# Side-chain swaps in a minibinder against an HPt domain-containing protein

The target is an HPt domain-containing protein from Pseudomonadaceae.

Target sequence: MPDSLGILARQVGPVRHASADLVLNQSGVFMFERLSDLDPTVQDMLRDLMQDDYQLLLQTFLQDTDRRLCQLHDNLHRHNWEGFRQAAHSFKGSCSNMGALALRQACEQAEDAARNADPVAAAQVCALLDRLSLRIRPQLACRY

Starting binder sequence: MTPLEQAKVDVKEAFLRAIAFIQGRIHRFSLGTSTRTRSEDNEIADGYLDEVLDALARYRAVA

Backbone model:
Amino acid sequence: MPDSLGILARQVGPVRHASADLVLNQSGVFMFERLSDLDPTVQDMLRDLMQDDYQLLLQTFLQDTDRRLCQLHDNLHRHNWEGFRQAAHSFKGSCSNMGALALRQACEQAEDAARNADPVAAAQVCALLDRLSLRIRPQLACRY
Amino acid sequence: MTPLEQAKVDVKEAFLRAIAFIQGRIHRFSLGTSTRTRSEDNEIADGYLDEVLDALARYRAVA
């Protein structure tokens, strides 16, 4: 329920699993909330192409996303910046294939935080990735 | 088969290969029998995801 992003958030009420906070733009705070979570054109195409296997595709993406998030948190905890960058880059590819737009953008920011060896930015981006992953799950479930 | 129909099959098969690797990795990890590092698994998974990207690009070119 509460977000580790700190200040409200400005913004908004609490509670589906989310204020997708919502990160305010006070002096260069996150801007990527403006992207939608899914490209519906990509998802419609994937449903048509995968047919009976579309549900397996979505389930596999979500299970793999949970593992990739654990990998990013472990690399951050170990201060392994090249491992963090490589995990973020690999996760970006998975998000691109699925049309997961907000996650893809957050993966780019994770790569940038790693290139800068910036632990505060990397922690903020990991928290954002956790939130976006939780937020996208019901949206994918609604696509069955 | 038309080129569009073949391109659709190619995308589905590329995704199914990626899914099979990822699900197999999840299964081996849950059993404690994985013989590869996480970085090595990511490189292999990225190869499958690149095959998906290539198949999607060919599909979009004929769709």
């Amino acid at each position: 329920m509460p977000d580790s992003l700190g200040i409200l958030a400005r913004q908004v009420g609490p509670v589906r699993h989310a204020s997708a906070d919502l990160v305010l733009n006070q002096s260069g705070v996150f801007m990527f909330e403006r992207l939608s979570d899914l490209d519906p054109t990509v998802q419609d195409m994937l449903r048509d192409l995968m047919q009976d296997d579309y549900q397996l595709l979505l389930q596999t993406f979500l299970q793999d996303t949970d593992r990739r998030l654990c990998q990013l948190h472990d690399n951050l905890h170990r201060h392994n910046w090249e491992g963090f960058r490589q995990a973020a880059h690999s996760f970006k590819g998975s998000c691109s294939n699925m049309g997961a737009l907000a996650l893809r953008q957050a993966c780019e920011q994770a790569e940038d935080a790693a290139r800068n060896a910036d632990p505060v930015a990397a922690a903020q981006v990991c928290a954002l990735l956790d939130r976006l992953s939780l937020r996208i799950r019901p949206q994918l479930a609604c696509r069955y | 088969m038309t080129p569009l129909e073949q391109a659709k099959v190619d995308v589905k098969e590329a995704f199914l290969r990626a899914i099979a690797f990822i699900q197999g990795r999840i299964h081996r990890f849950s059993l404690g029998t994985s013989t590869r590092t996480r970085s090595e698994d990511n490189e292999i998974a990225d190869g499958y995801l690149d095959e998906v990207l290539d198949a999607l690009a060919r599909y979009r070119a004929v769709a």

Nothing here comes from a binding experiment: every structure and every outcome is a computed prediction.

Mutant 1. The swap S39->A, in the binder's second helix, replaces a serine that only grazes target Q86. The mutant ranks about level with the starting design, which remains the baseline, the best design so far. Alanine brushes Q86 just as lightly, so the serine hydroxyl probably contributes little.

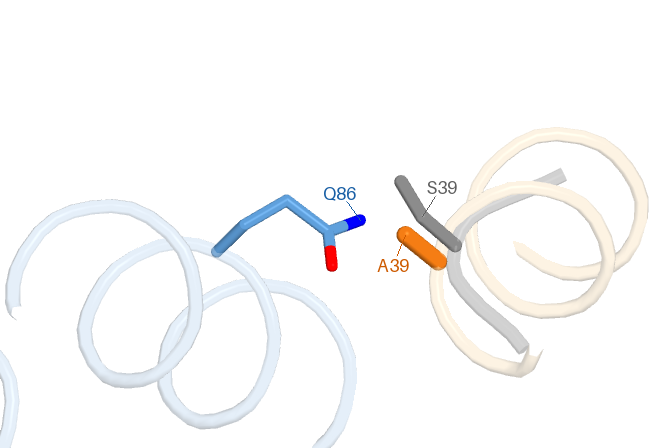
The S39->A swap beside target Q86, with the old side chain in gray, the new one in orange and the target residue in blue. The close-ups each come from a single predicted structure, whose polar contacts are dashed; the text counts only contacts that most of the models share.

Mutant 2. In the first helix, I22->E replaces an isoleucine that rests against target T60 and D64. This mutant ranks far worse and is set aside. The glutamate still meets T60 and forms a salt bridge with target R67, but it also lies close to the negative charge of D64. That repulsion, together with the loss of a nonpolar surface, probably outweighs the new ion pair.

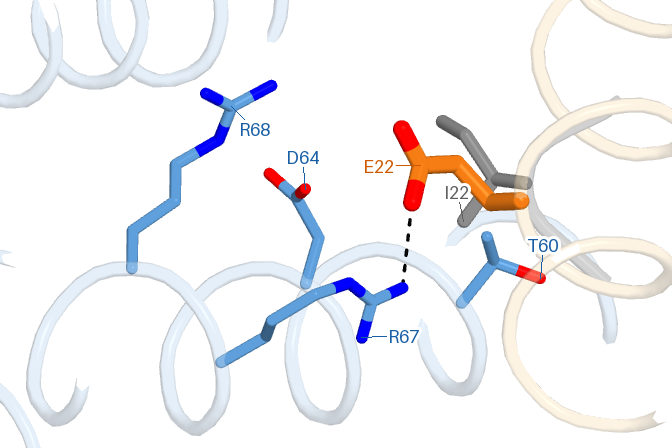
The I22->E swap with target T60, D64, R67 and R68.

Mutant 3. L53->A shortens a second-helix leucine that has only marginal contact with target N97. By the score the mutant is superior, and it becomes the baseline. Alanine is equally marginal to N97, so the contacts do not explain the gain.

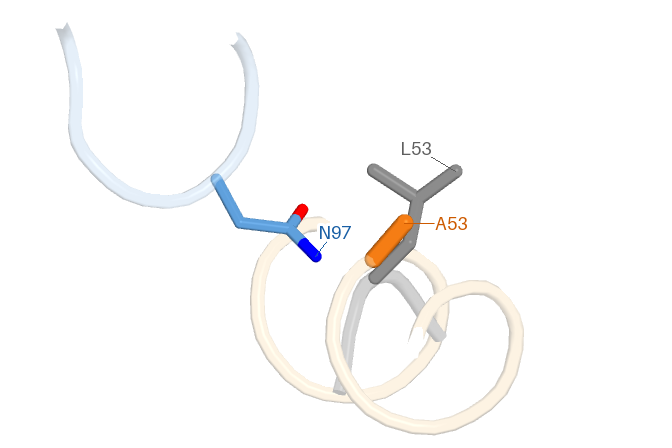
The L53->A swap near target N97.

Mutant 4. Two swaps come together, K12->Y in the first helix and E43->D in the second. The lysine lies against target M50 and D53, with a hydrogen bond to the M50 backbone and a salt bridge to D53, while the glutamate just reaches target Q86. By the model, the mutant is far less likely to bind, and neither swap is kept. Tyrosine touches M50 and hydrogen-bonds to D53, but supplies neither the salt bridge nor the backbone bond; the new aspartate has no lasting contact. Elsewhere, binder R38 and D46 lose their packing against target Q71 and S90, respectively. Loss of the lysine's interactions is a plausible cause, though the two swaps cannot be separated here.

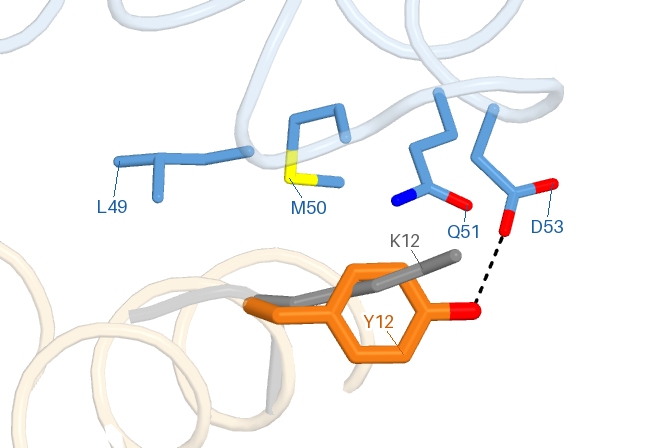
The K12->Y swap with target L49, M50, Q51 and D53.

Mutant 5. K8->S removes a first-helix lysine that leans on target L49. The ranking is essentially unchanged, and the baseline keeps its lysine. Serine scarcely reaches L49, which suggests that this contact near the end of the interface is dispensable.

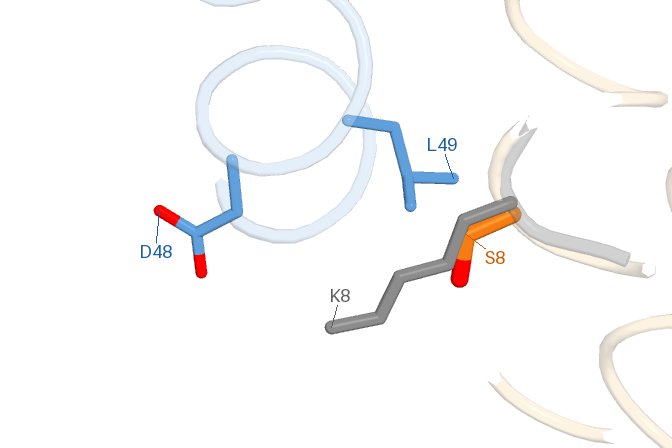
The K8->S swap with target D48 and L49.

Mutant 6. I26->L and F29->E both fall late in the first helix, where the isoleucine touches target Q63 and the phenylalanine has no consistent partner. The pair ranks better, and both swaps enter the baseline. Leucine contacts target R67 as well as Q63, and glutamate lies along R67 and forms a salt bridge with it. Binder S39 also gains a backbone hydrogen bond to target Q86. Placing an acid beside the arginine is a likely benefit, but this mutant alone cannot assign the credit.

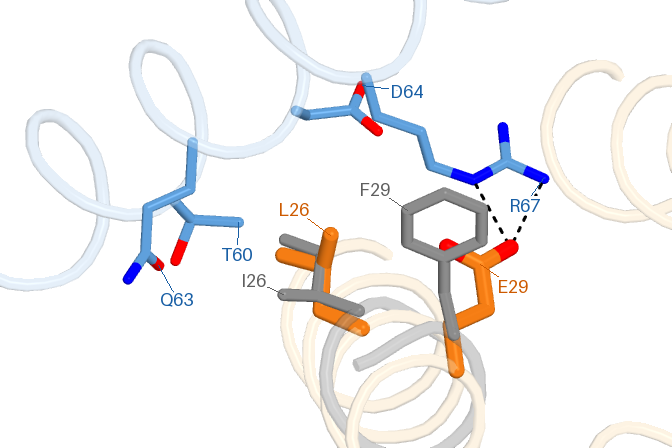
The I26->L and F29->E swaps with target T60, Q63, D64 and R67.

Mutant 7. Q23->F in the first helix is combined with D41->H in the second. The glutamine sits against target T60 and hydrogen-bonds to both T60 and Q63; in this baseline, the aspartate forms a salt bridge with target R67. The result is inferior by the score, and both swaps are dropped. Phenylalanine only skims Q63, and histidine makes no stable contact. Binder R25 also loses its salt bridge to target D64 and its contact with R67. The lost polar interactions probably account for the decline, to which either swap could contribute.

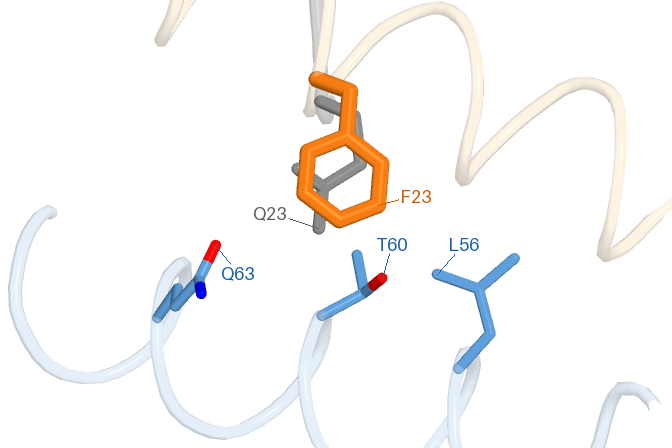
The Q23->F swap with target L56, T60 and Q63.

Mutant 8. L26->I restores the starting residue in place of the leucine that touches target Q63 and R67. The mutant ranks about the same, so leucine stays. Isoleucine reaches only Q63, implying that the extra contact with R67 matters little. Because binder E29 is still present, the comparison points to F29->E as the main source of the gain in mutant 6.

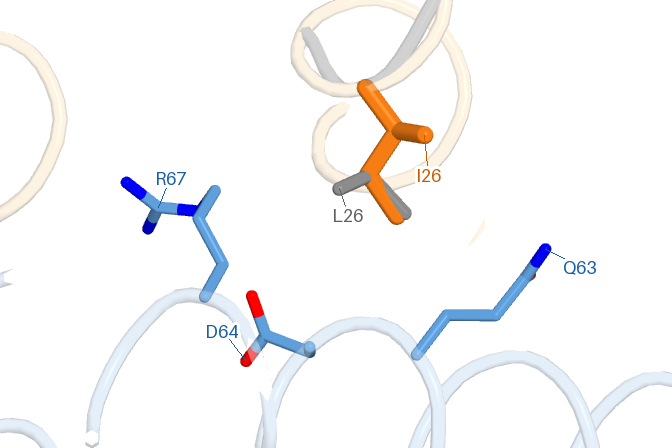
The L26->I swap with target Q63, D64 and R67.

Mutant 9. I19->S puts a small polar residue midway along the first helix, where isoleucine nestles against target L56, L57 and T60. The model makes this mutant less likely to bind, and the baseline stands. Serine retains only T60, while binder Q23 and N42 lose their packing against target T60 and S90, respectively. The two target leucines appear to need a well-fitted nonpolar partner, which serine cannot provide.

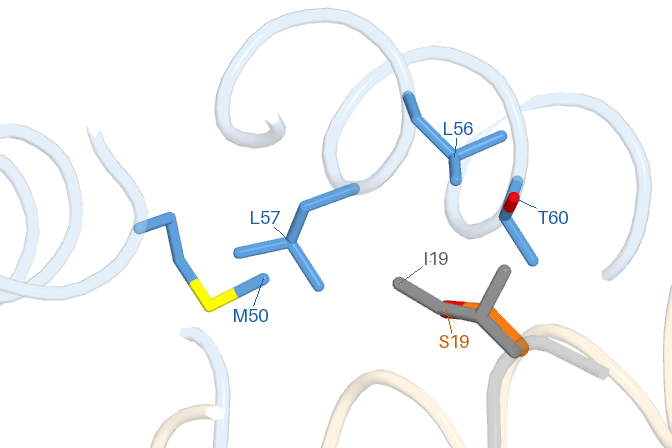
The I19->S swap with target M50, L56, L57 and T60.

Mutant 10. I19->F exchanges the same isoleucine, with its contacts to target L56, L57 and T60, for an aromatic residue. It ranks far worse than the baseline and is not kept. Phenylalanine preserves those contacts and adds target M50, while binder S39 loses its backbone hydrogen bond to target Q86. The rigid ring may be too bulky for the site and may shift how the binder sits. Touching more of the target does not necessarily mean fitting it better.

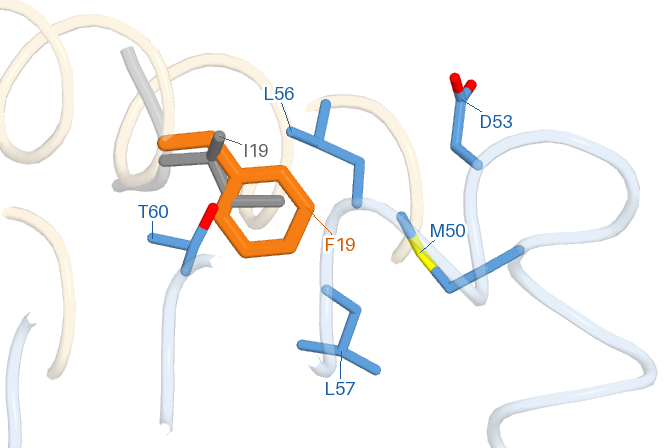
The I19->F swap with target M50, D53, L56, L57 and T60.

Mutant 11. K12->V changes only the lysine that bonds to the backbone of target M50 and pairs with target D53. By the score this mutant is inferior, so the lysine remains. Valine makes nonpolar contact with target L49 and M50 but forms neither polar link. Tyrosine in mutant 4 lacks the same links, which supports the inference that this site favors a long, positively charged side chain.

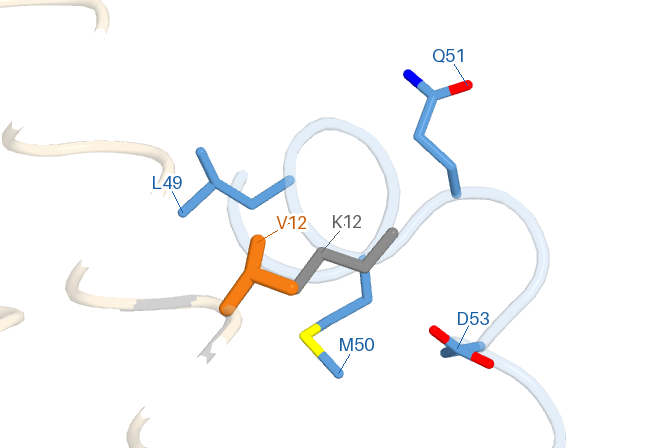
The K12->V swap with target L49, M50, Q51 and D53.

Mutant 12. In the second helix, D46->L replaces an aspartate that touches target S90 and hydrogen-bonds to it. By the model, binding is about as likely as before, and the baseline is unchanged. Leucine settles against target H89 instead. Either the hydrogen bond is worth little, or the new contact makes up for it.

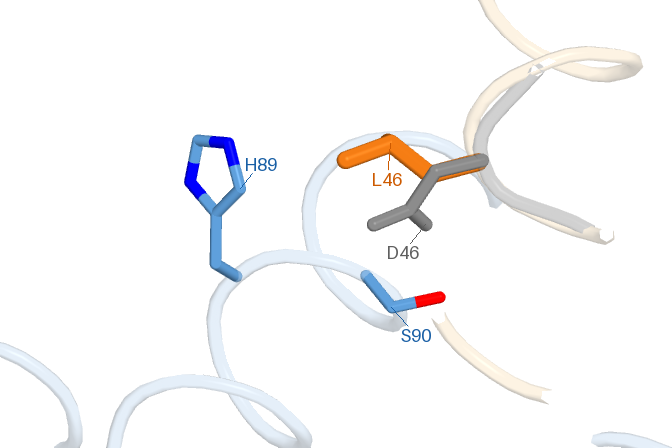
The D46->L swap with target H89 and S90.

Mutant 13. F15->A removes a first-helix ring that lies among target L46, M50 and L57. The mutant is comparable by the score, and the baseline retains phenylalanine. Alanine touches only M50, and binder L56 loses its contact with target N97. Removing so much nonpolar surface would usually carry a cost, and the contacts do not explain why it is tolerated here.

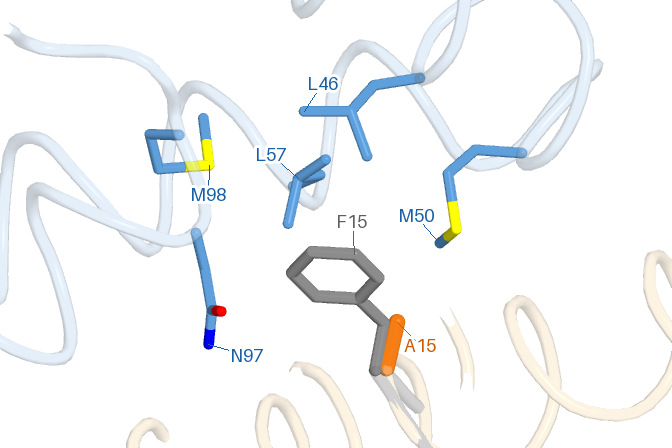
The F15->A swap with target L46, M50, L57, N97 and M98.

Mutant 14. D41->P replaces the second-helix aspartate that pairs with target R67. The ranking hardly moves, and the swap is not adopted. Proline has no persistent target contact. Binder E40 gains a backbone hydrogen bond to R67, while binder R38 no longer rests on target Q71 and binder S39 loses its bond to target Q86. The aspartate's salt bridge thus seems expendable or replaceable. This makes Q23->F the likelier cause of the decline in mutant 7, although histidine and proline need not behave alike.

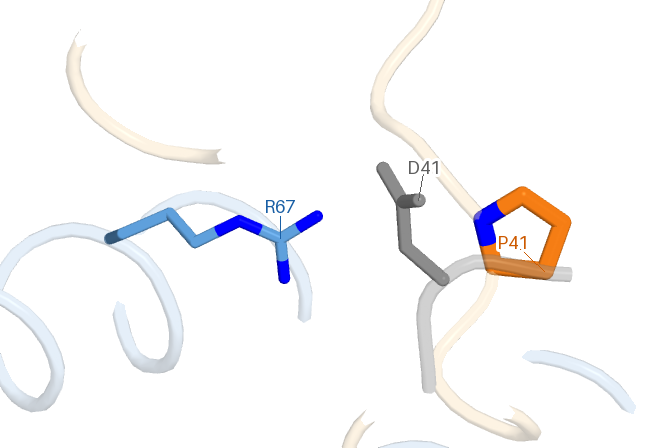
The D41->P swap near target R67.

Mutant 15. R25->V replaces a first-helix arginine that forms a salt bridge with target D64, lies against target R67 and sits near the positive charges of both R67 and R68. The mutant ranks better and becomes the baseline. Valine keeps the contact with R67 but carries no charge. Relief from repulsion by the two target arginines probably outweighs the lost salt bridge, much as a nearby like charge seems to outweigh an ion pair in mutant 2.

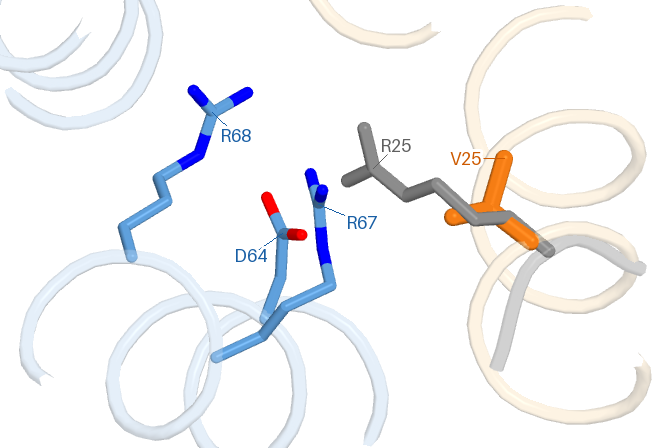
The R25->V swap with target D64, R67 and R68.

Mutant 16. R38->V replaces a second-helix arginine that touches target Q71 and pairs with target D74, close to the like charge of target R78. The model finds it about equally likely to bind, so the arginine stays. Valine keeps only the Q71 contact, and the lost attraction and lost repulsion may roughly cancel.

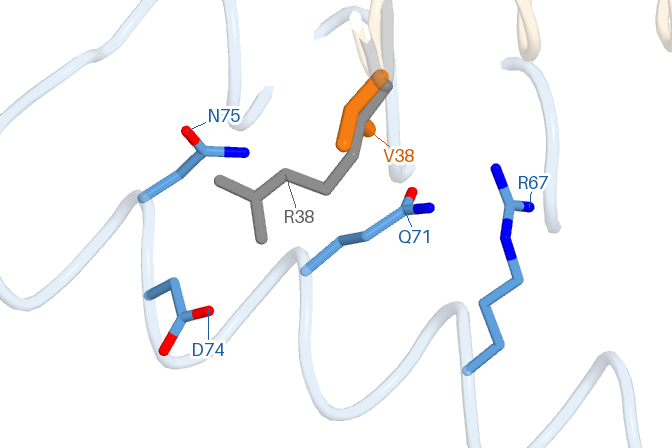
The R38->V swap with target R67, Q71, D74 and N75.

The best design overall is mutant 15, which carries R25->V, I26->L, F29->E and L53->A. It ranks far better than the starting design, and its interface is predicted with confidence.

Final binder sequence: MTPLEQAKVDVKEAFLRAIAFIQGVLHRESLGTSTRTRSEDNEIADGYLDEVADALARYRAVA

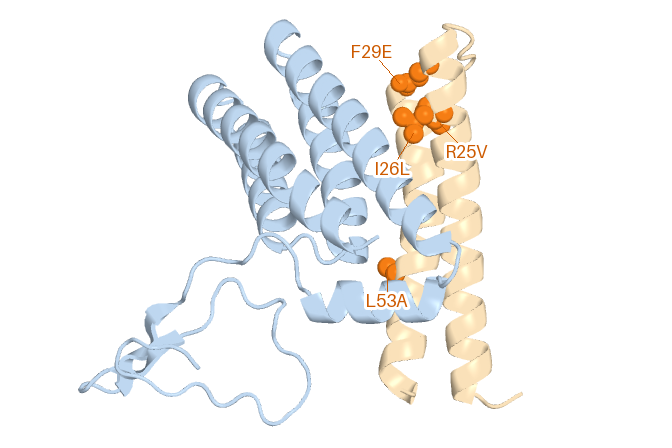
The whole final complex, with the target in pale blue, the binder in pale orange and the side chains that differ from the start as orange spheres.

The predictions favor a binder whose first helix matches this target in both shape and charge. Binder position 12 does best with lysine, which reaches target D53 and the M50 backbone. Position 19 favors a medium-sized nonpolar residue, isoleucine, against target L56, L57 and T60, and position 22 favors isoleucine over an acid beside target D64. Glutamine at binder position 23 is probably worth keeping for its hydrogen bonds to target T60 and Q63. Around target R67, the favored arrangement is a neutral valine at binder position 25 and glutamate at 29, with either leucine or isoleucine at 26.

In the second helix, alanine is preferred to leucine at binder position 53, for no evident reason at the interface. Binder positions 38, 39, 41 and 46 tolerate the single swaps tried, as do 8 and 15 in the first helix. Binder V11, L16, N42, L49, V52, L56 and Y59 also contact the target, but their importance is untested. The predictions argue against a small polar or bulky aromatic residue at binder position 19, against losing the lysine at 12, and against a salt bridge at 22 or 25 that brings like charges together.